The surface covered by this binder was a stretch of beta strands and their flanking loops on a YdhG-like domain-containing protein from Micrococcales. It mixed lysines and arginines with aromatic, aliphatic and small polar side chains. The binder, a miniprotein of 68 residues, lay across it mainly with its third and fourth helices. All structures and outcomes here were computed rather than measured, and real binding may differ.

Target sequence: MTHGEQDVDEWLDLQTHDLIDGARAVRAAILRTVPDATESVKWQAPNFALDDDFATFSMRRPGTLQVILHTGAKPKPELPAIQVDDVGGRLKWASHNRAIVTFTSNQDVVESLPQFEKTVGAWVKSL

Starting binder: SEEEVEAAFNAAVVNGSSGEIARIAAQLSDKSLRRKLDYLDEQRKAGKLSPDEKKVFNAVADVFESVQ

Structure prediction before any mutation:
Amino acid sequence: MTHGEQDVDEWLDLQTHDLIDGARAVRAAILRTVPDATESVKWQAPNFALDDDFATFSMRRPGTLQVILHTGAKPKPELPAIQVDDVGGRLKWASHNRAIVTFTSNQDVVESLPQFEKTVGAWVKSL
Amino acid sequence: SEEEVEAAFNAAVVNGSSGEIARIAAQLSDKSLRRKLDYLDEQRKAGKLSPDEKKVFNAVADVFESVQ
Repeated sequence: MTHGEQDVDEWLDLQTHDLIDGARAVRAAILRTVPDATESVKWQAPNFALDDDFATFSMRRPGTLQVILHTGAKPKPELPAIQVDDVGGRLKWASHNRAIVTFTSNQDVVESLPQFEKTVGAWVKSL
Repeated sequence: SEEEVEAAFNAAVVNGSSGEIARIAAQLSDKSLRRKLDYLDEQRKAGKLSPDEKKVFNAVADVFESVQ
């Protein structure tokens, strides 16, 4: 659990990022796909959790929105075996348990959203 | 070893450049990267994040957000 939760909606309203509309759409897609998820602002970005964190945005670079899919930091006896179908080749794997989806425009988000929802669903199901 | 990487990271935070911090951070486990980000974000929320610690946050976040 994070300390000090900030309202993600309010945080997004303060941003001047090129992909802010895309970020709102991706947030909505995560919440639709994972309705039990909790959200918070963490590391200066929207963050999503079930038992542990599993998705965190990065908006630190203008012109890109990244979603880091990961397995959190809580101690675990065994790390989850992530099983996702990387149709379209959007996932870039940084490790067994950390993959990055990058969007380069709001249109890119809109076009990719159905596949992104499938990816998030499979990610969470693997947790 | 993981302990050796952690010790090198801690030394780099005290003595090293942003590039050295990032290079060593790239060798940290996902769990360690996450915990360091959590710690630094809590310091920021408490108003305790120094300019040097902002540099550390950016270096660790860059590693967490990128492929190797």

Carrying Glu65Pro, the binder formed a weaker predicted interaction with the target than the starting design did. In helix 4, Glu65 had made a salt bridge with the target's Arg60, hydrogen-bonded to Ser58, rested against Ile68 and shared a backbone hydrogen bond with Gln66. With proline, the model could not place the binder reliably. Proline has neither a charge nor a backbone NH, so it may have both removed polar contacts and distorted the helix.

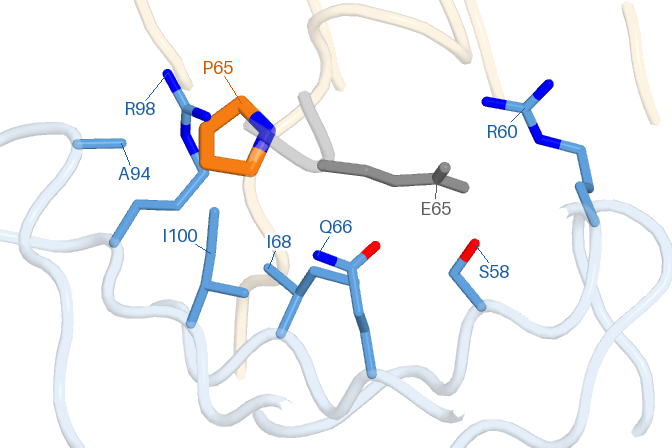
Glu65Pro laid onto the earlier pose, with the old side chain in gray, the new one in orange and target residues including Ser58, Arg60, Gln66 and Ile68 in blue. In every panel, a dashed line is a polar contact in that particular model; the description keeps to bonds found in a majority of the models.

If given Asp62Glu, the binder was expected to bind about as well as before. Asp62, also in helix 4, had paired with the target's Arg60, and the longer glutamate paired with Arg61 instead. One salt bridge apparently stood in for the other, and the starting design remained the current lead.

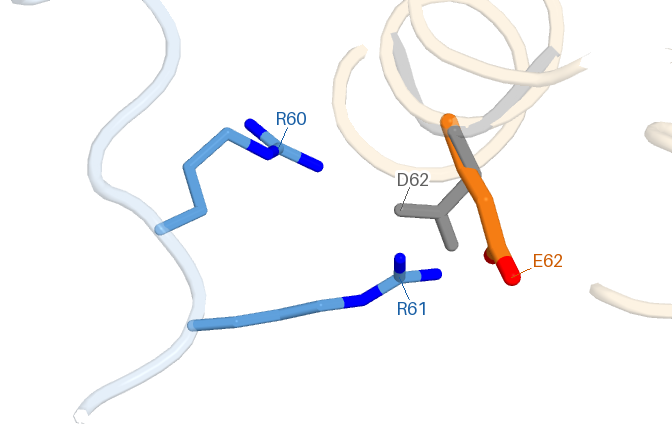
Asp62Glu beside the target's Arg60 and Arg61.

Taken on its own, Phe57Val appeared to disfavor binding in the model. This helix 4 phenylalanine had leaned against Trp43, in a target loop, and the valine variant had no dependable placement. A short, branched side chain probably could not cover the tryptophan as the ring had, and valine is also a poorer helix former.

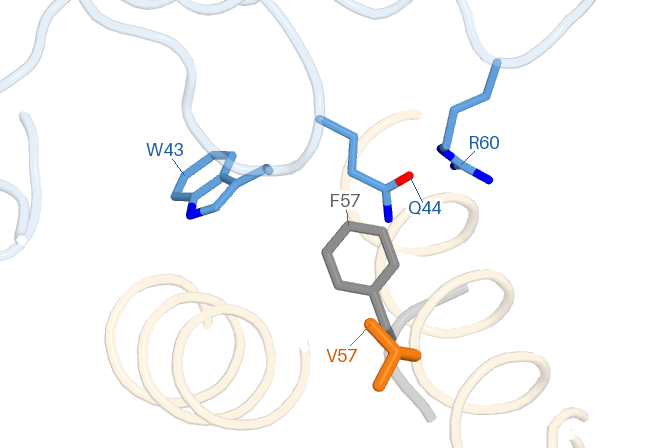
Phe57Val overlaid on the earlier pose, near the target's Trp43, Gln44 and Arg60.

By the model's reckoning, the Asp38Glu variant was a weaker binder than the current lead. From helix 3, Asp38 had made a salt bridge with the target's Lys42 and a hydrogen bond to Trp43. Glutamate kept the charge, yet the docking became uncertain, which suggests that an extra methylene put the carboxylate in a poor position to serve both partners.

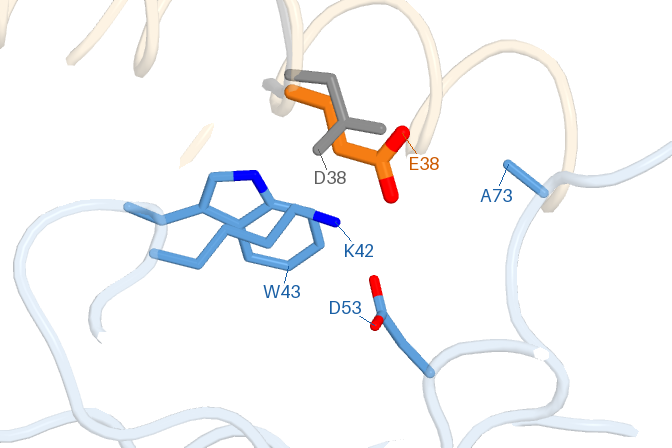
Asp38Glu on the earlier pose, with the target's Lys42, Trp43, Asp53 and Ala73.

With Ala61Leu, the binder formed a stronger predicted interaction than the current lead. The helix 4 alanine had only grazed the target's Arg60, whereas leucine settled against both Arg60 and Trp43. The binder's Gln68 also gained a hydrogen bond to the backbone of target Ala94. Some contacts dropped away, including that of binder Phe57 with Trp43, but filling the space beside the tryptophan seemed to outweigh them. Leu61 was carried forward.

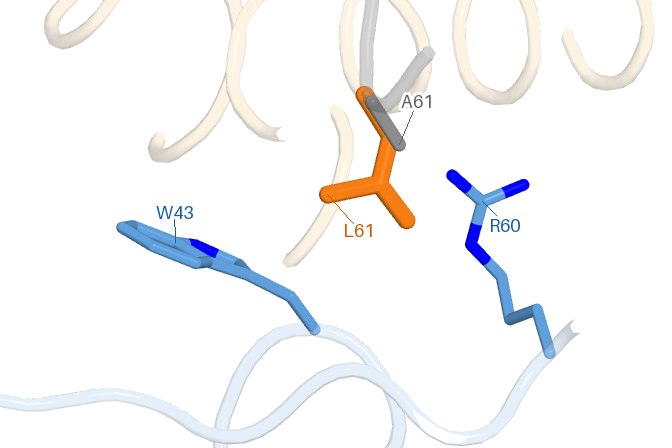
Ala61Leu with the target's Trp43 and Arg60.

Given Asp30Glu, this new lead was predicted to bind far worse. Asp30, in helix 3, had hydrogen-bonded to the target's Ser95 and formed a salt bridge with Arg98. The glutamate variant yielded no trustworthy complex. As at binder position 38, the likely lesson was that the reach of an acid mattered along with its charge.

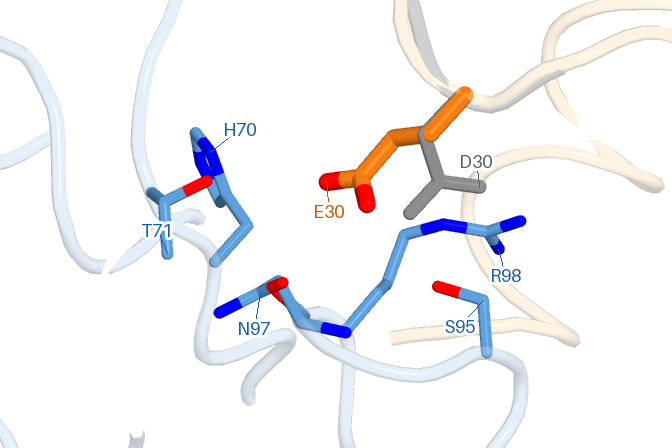
Asp30Glu superimposed on the earlier pose, near the target's His70, Ser95, Asn97 and Arg98.

On its own, Asp30Arg appeared to disfavor modelled binding heavily. The aspartate's links to target Ser95 and Arg98 gave way to an arrangement too uncertain to interpret. A long, positive side chain facing Arg98 would plausibly bring crowding and repulsion where there had been attraction.

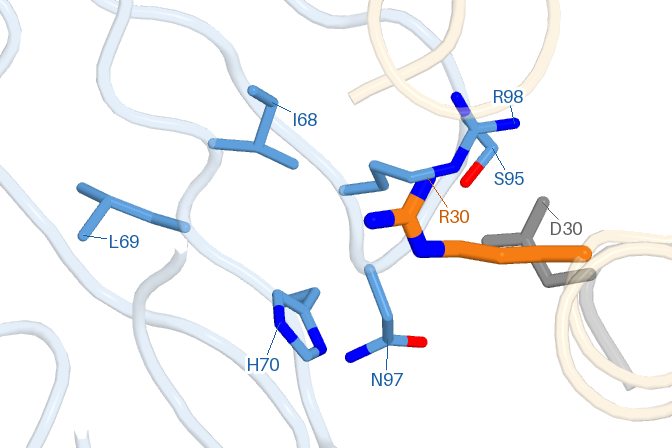
Asp30Arg set on the earlier pose, among target residues including His70, Ser95 and Arg98.

The model rated the Leu37Phe variant a far weaker binder than the current lead. Leu37 had pressed against the target's Trp43 from helix 3, and with phenylalanine no clear binding mode emerged. Both residues are hydrophobic, so shape was the probable problem: a broad, rigid ring may not have fitted where leucine did.

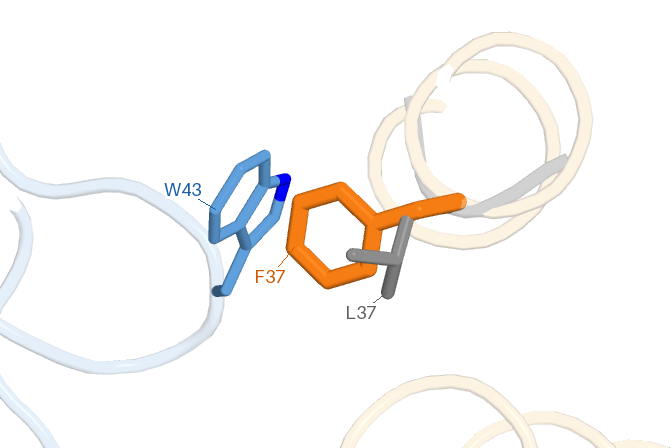
Leu37Phe laid onto the earlier pose beside the target's Trp43.

Carrying Asp30Asn, the binder made a weaker computed interaction than the current lead, though the drop was smaller than with glutamate or arginine. Asparagine kept no lasting contact with target Ser95 or Arg98, and the bond from binder Gln68 to target Ala94 also went. Since asparagine is close to aspartate in size but neutral, these substitutions together implied that position 30 needed both a short side chain and a negative charge.

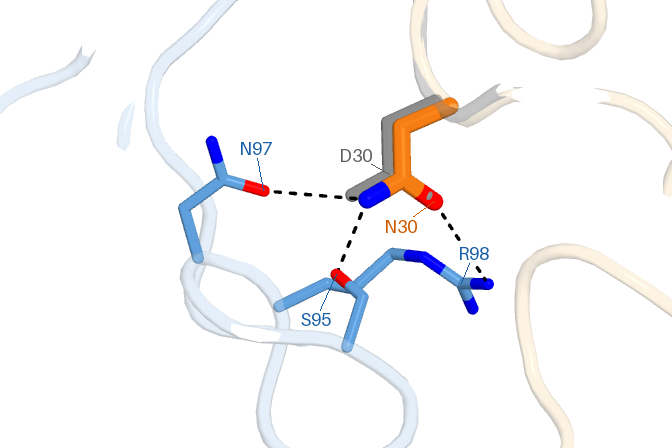
Asp30Asn with the target's Ser95, Asn97 and Arg98.

If the binder received Leu61Ile, it was expected to bind worse. Isoleucine still touched the target's Arg60 but lost leucine's contact with Trp43, and binder Gln68 again let go of target Ala94. The isomers differ in where they branch. Neither isoleucine nor the original alanine engaged the tryptophan, so reaching it was probably the source of leucine's advantage.

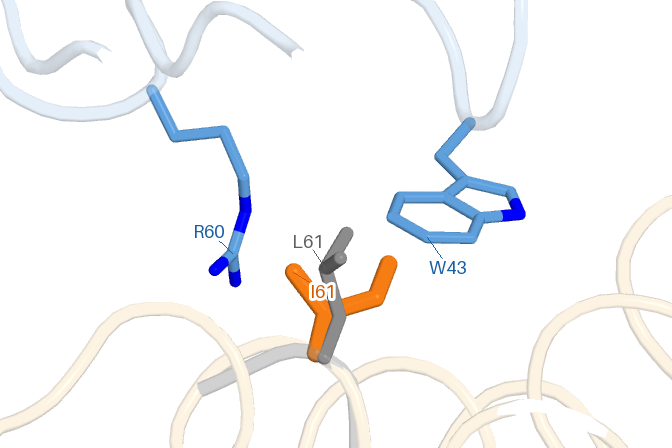
Leu61Ile next to the target's Trp43 and Arg60.

Taken alone, Asp41Arg appeared strongly unfavorable to predicted binding. Asp41, on helix 3, had lain against the target's Trp43 and hydrogen-bonded to its backbone. With arginine, the model could not settle on a placement. A carboxylate accepts hydrogen bonds while arginine's much larger side chain donates them, so the mutation likely spoiled a close fit to this loop, with the target's positive Lys42 nearby as a further obstacle.

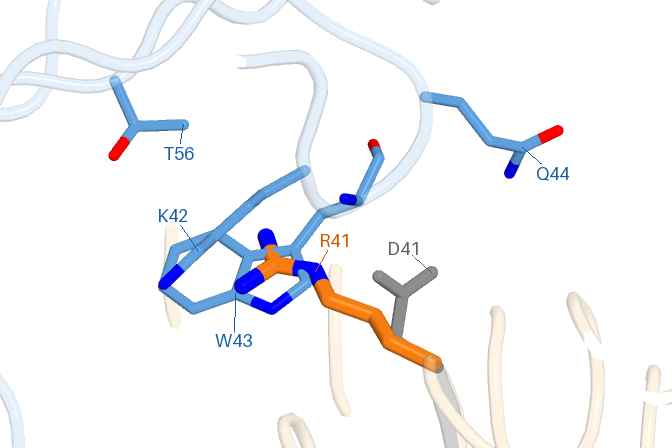
Asp41Arg overlaid on the earlier pose, with the target's Lys42, Trp43, Gln44 and Thr56.

In the model's estimate, the Glu65Gln variant bound more weakly than the current lead. Glutamine preserved the hydrogen bond to target Ser58 and the packing against Ser58 and Ile68, but the salt bridge to Arg60 became a hydrogen bond from a neutral amide. The link from binder Gln68 to target Ala94 was lost too. With the shape so nearly conserved, the result pointed to the value of the charge, which proline had also lacked.

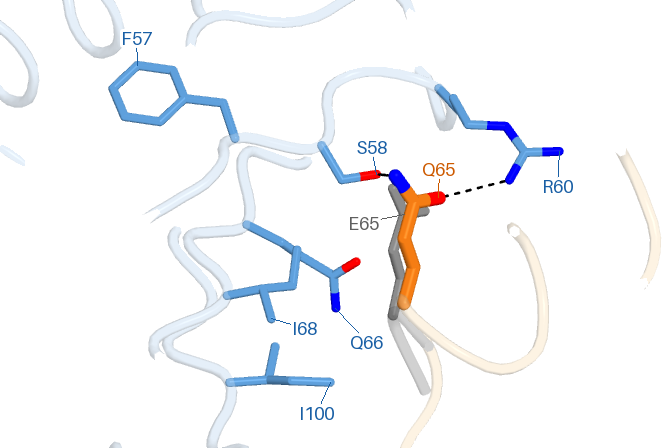
Glu65Gln among target residues including Ser58, Arg60, Gln66 and Ile68.

Bearing Ser66Tyr, the binder formed a stronger modelled interaction than the current lead. In the loop after helix 4, serine had merely brushed the target's Ala94, Arg98 and Ile100. Tyrosine lay against the strand residues Lys92, Ala94 and Ile100, and its ring presumably covered nonpolar surface that serine was too small to bury. Binder Phe57 regained its contact with target Trp43, while binder Val67 and Gln68 gave up theirs with Lys92 and Ala94, respectively. Tyr66 joined Leu61 in the current lead.

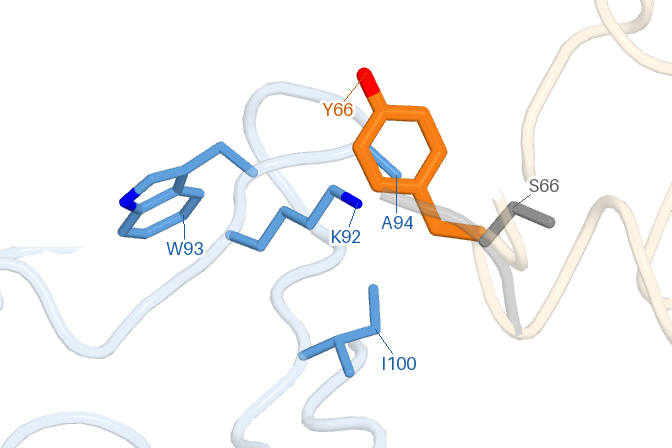
Ser66Tyr with the target's Lys92, Trp93, Ala94 and Ile100.

Once given Gly16Leu, the binder was predicted to bind less well. This loop position had no consistent contact with the target as either glycine or leucine. Elsewhere, the binder's Asp62 and Val67 actually gained contacts with target Arg61, so the interface did not explain the decline. One possibility is that the loop needed a backbone conformation that comes easily only to glycine.

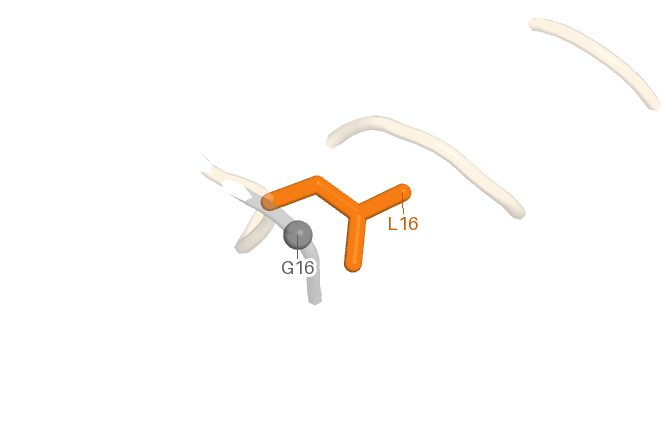
Gly16Leu in the binder, with no target residue close enough to be drawn.

By itself, Arg34Ile appeared to favor predicted binding by a large margin. Arg34, in helix 3, had formed a salt bridge with the target's Asp53, but it also held a positive charge close to Lys42. Isoleucine gave up that bridge while keeping the packing against target Trp43, Gly72 and Ala73. Around it, binder Arg35 gained a hydrogen bond to the Ala73 backbone, and contacts seen in the starting design returned: binder Lys31 against Ala73, and binder Asp38 paired with Lys42. Relieving the repulsion while retaining a hydrophobic contact probably let the helix seat better. Ile34 was kept.

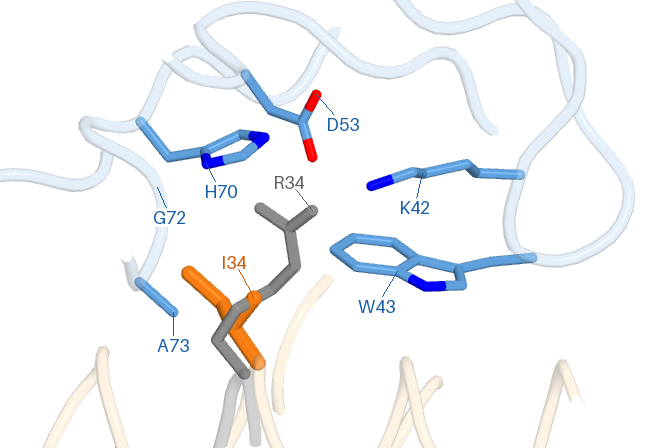
Arg34Ile with the target's Lys42, Trp43, Asp53, His70, Gly72 and Ala73.

As the model saw it, the Asp52Ala variant was about as good a binder as the current lead. Neither residue at this helix 4 position in the binder made a persistent contact with the target, which fitted the neutral result. The mutation was not adopted.

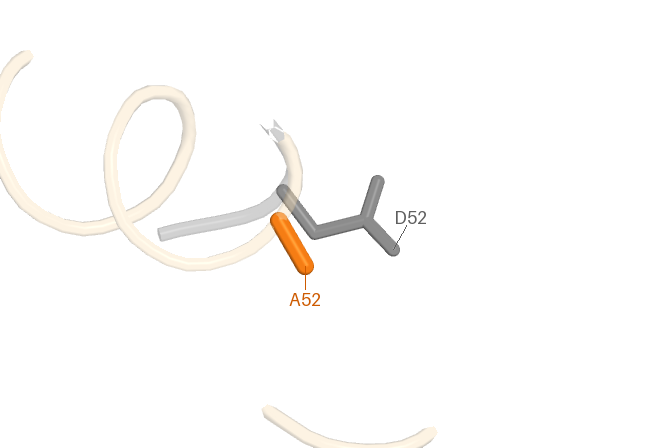
Asp52Ala in the binder, with no target residue near enough to show.

The best design overall combined Arg34Ile, Ala61Leu and Ser66Tyr. It was predicted to bind far better than the starting design, and its interface was modelled with confidence.

Final binder: SEEEVEAAFNAAVVNGSSGEIARIAAQLSDKSLIRKLDYLDEQRKAGKLSPDEKKVFNAVLDVFEYVQ

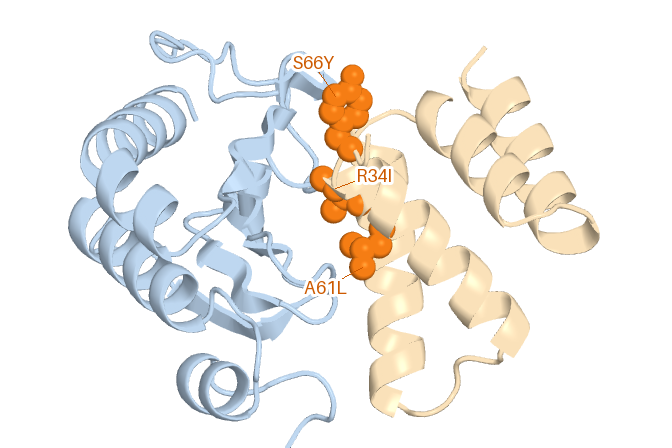
The whole final complex, with the target in pale blue, the binder in pale orange and the side chains of Ile34, Leu61 and Tyr66 as orange spheres.

The predictions favored a binder that surrounded the target's Trp43 with well-fitted hydrophobic side chains, here Ile34, Leu37, Phe57, Leu61 and Phe64. Shape counted: leucine was preferred to phenylalanine at 37 and to alanine or isoleucine at 61, and phenylalanine was preferred to valine at 57. Phe64, which also met the target's Ile68, His70 and Arg98, was never varied. Tyrosine at binder position 66 extended the packing onto the target's Lys92, Ala94 and Ile100.

Around that core, the predictions favored acids of suitable length: binder Asp30 for target Ser95 and Arg98, Asp38 for Lys42 and Trp43, Asp41 for the Trp43 backbone, and Glu65 for Ser58 and Arg60. Binder position 62 accepted either acid. The changes to avoid in the binder were lengthening the aspartates at 30 and 38, removing the charge at 30 or 65, and placing arginine at 30, 34 or 41, close to the target's own positive charges. Proline at 65 was also disfavored, as was leucine in place of Gly16, even though that loop position lay outside the interface.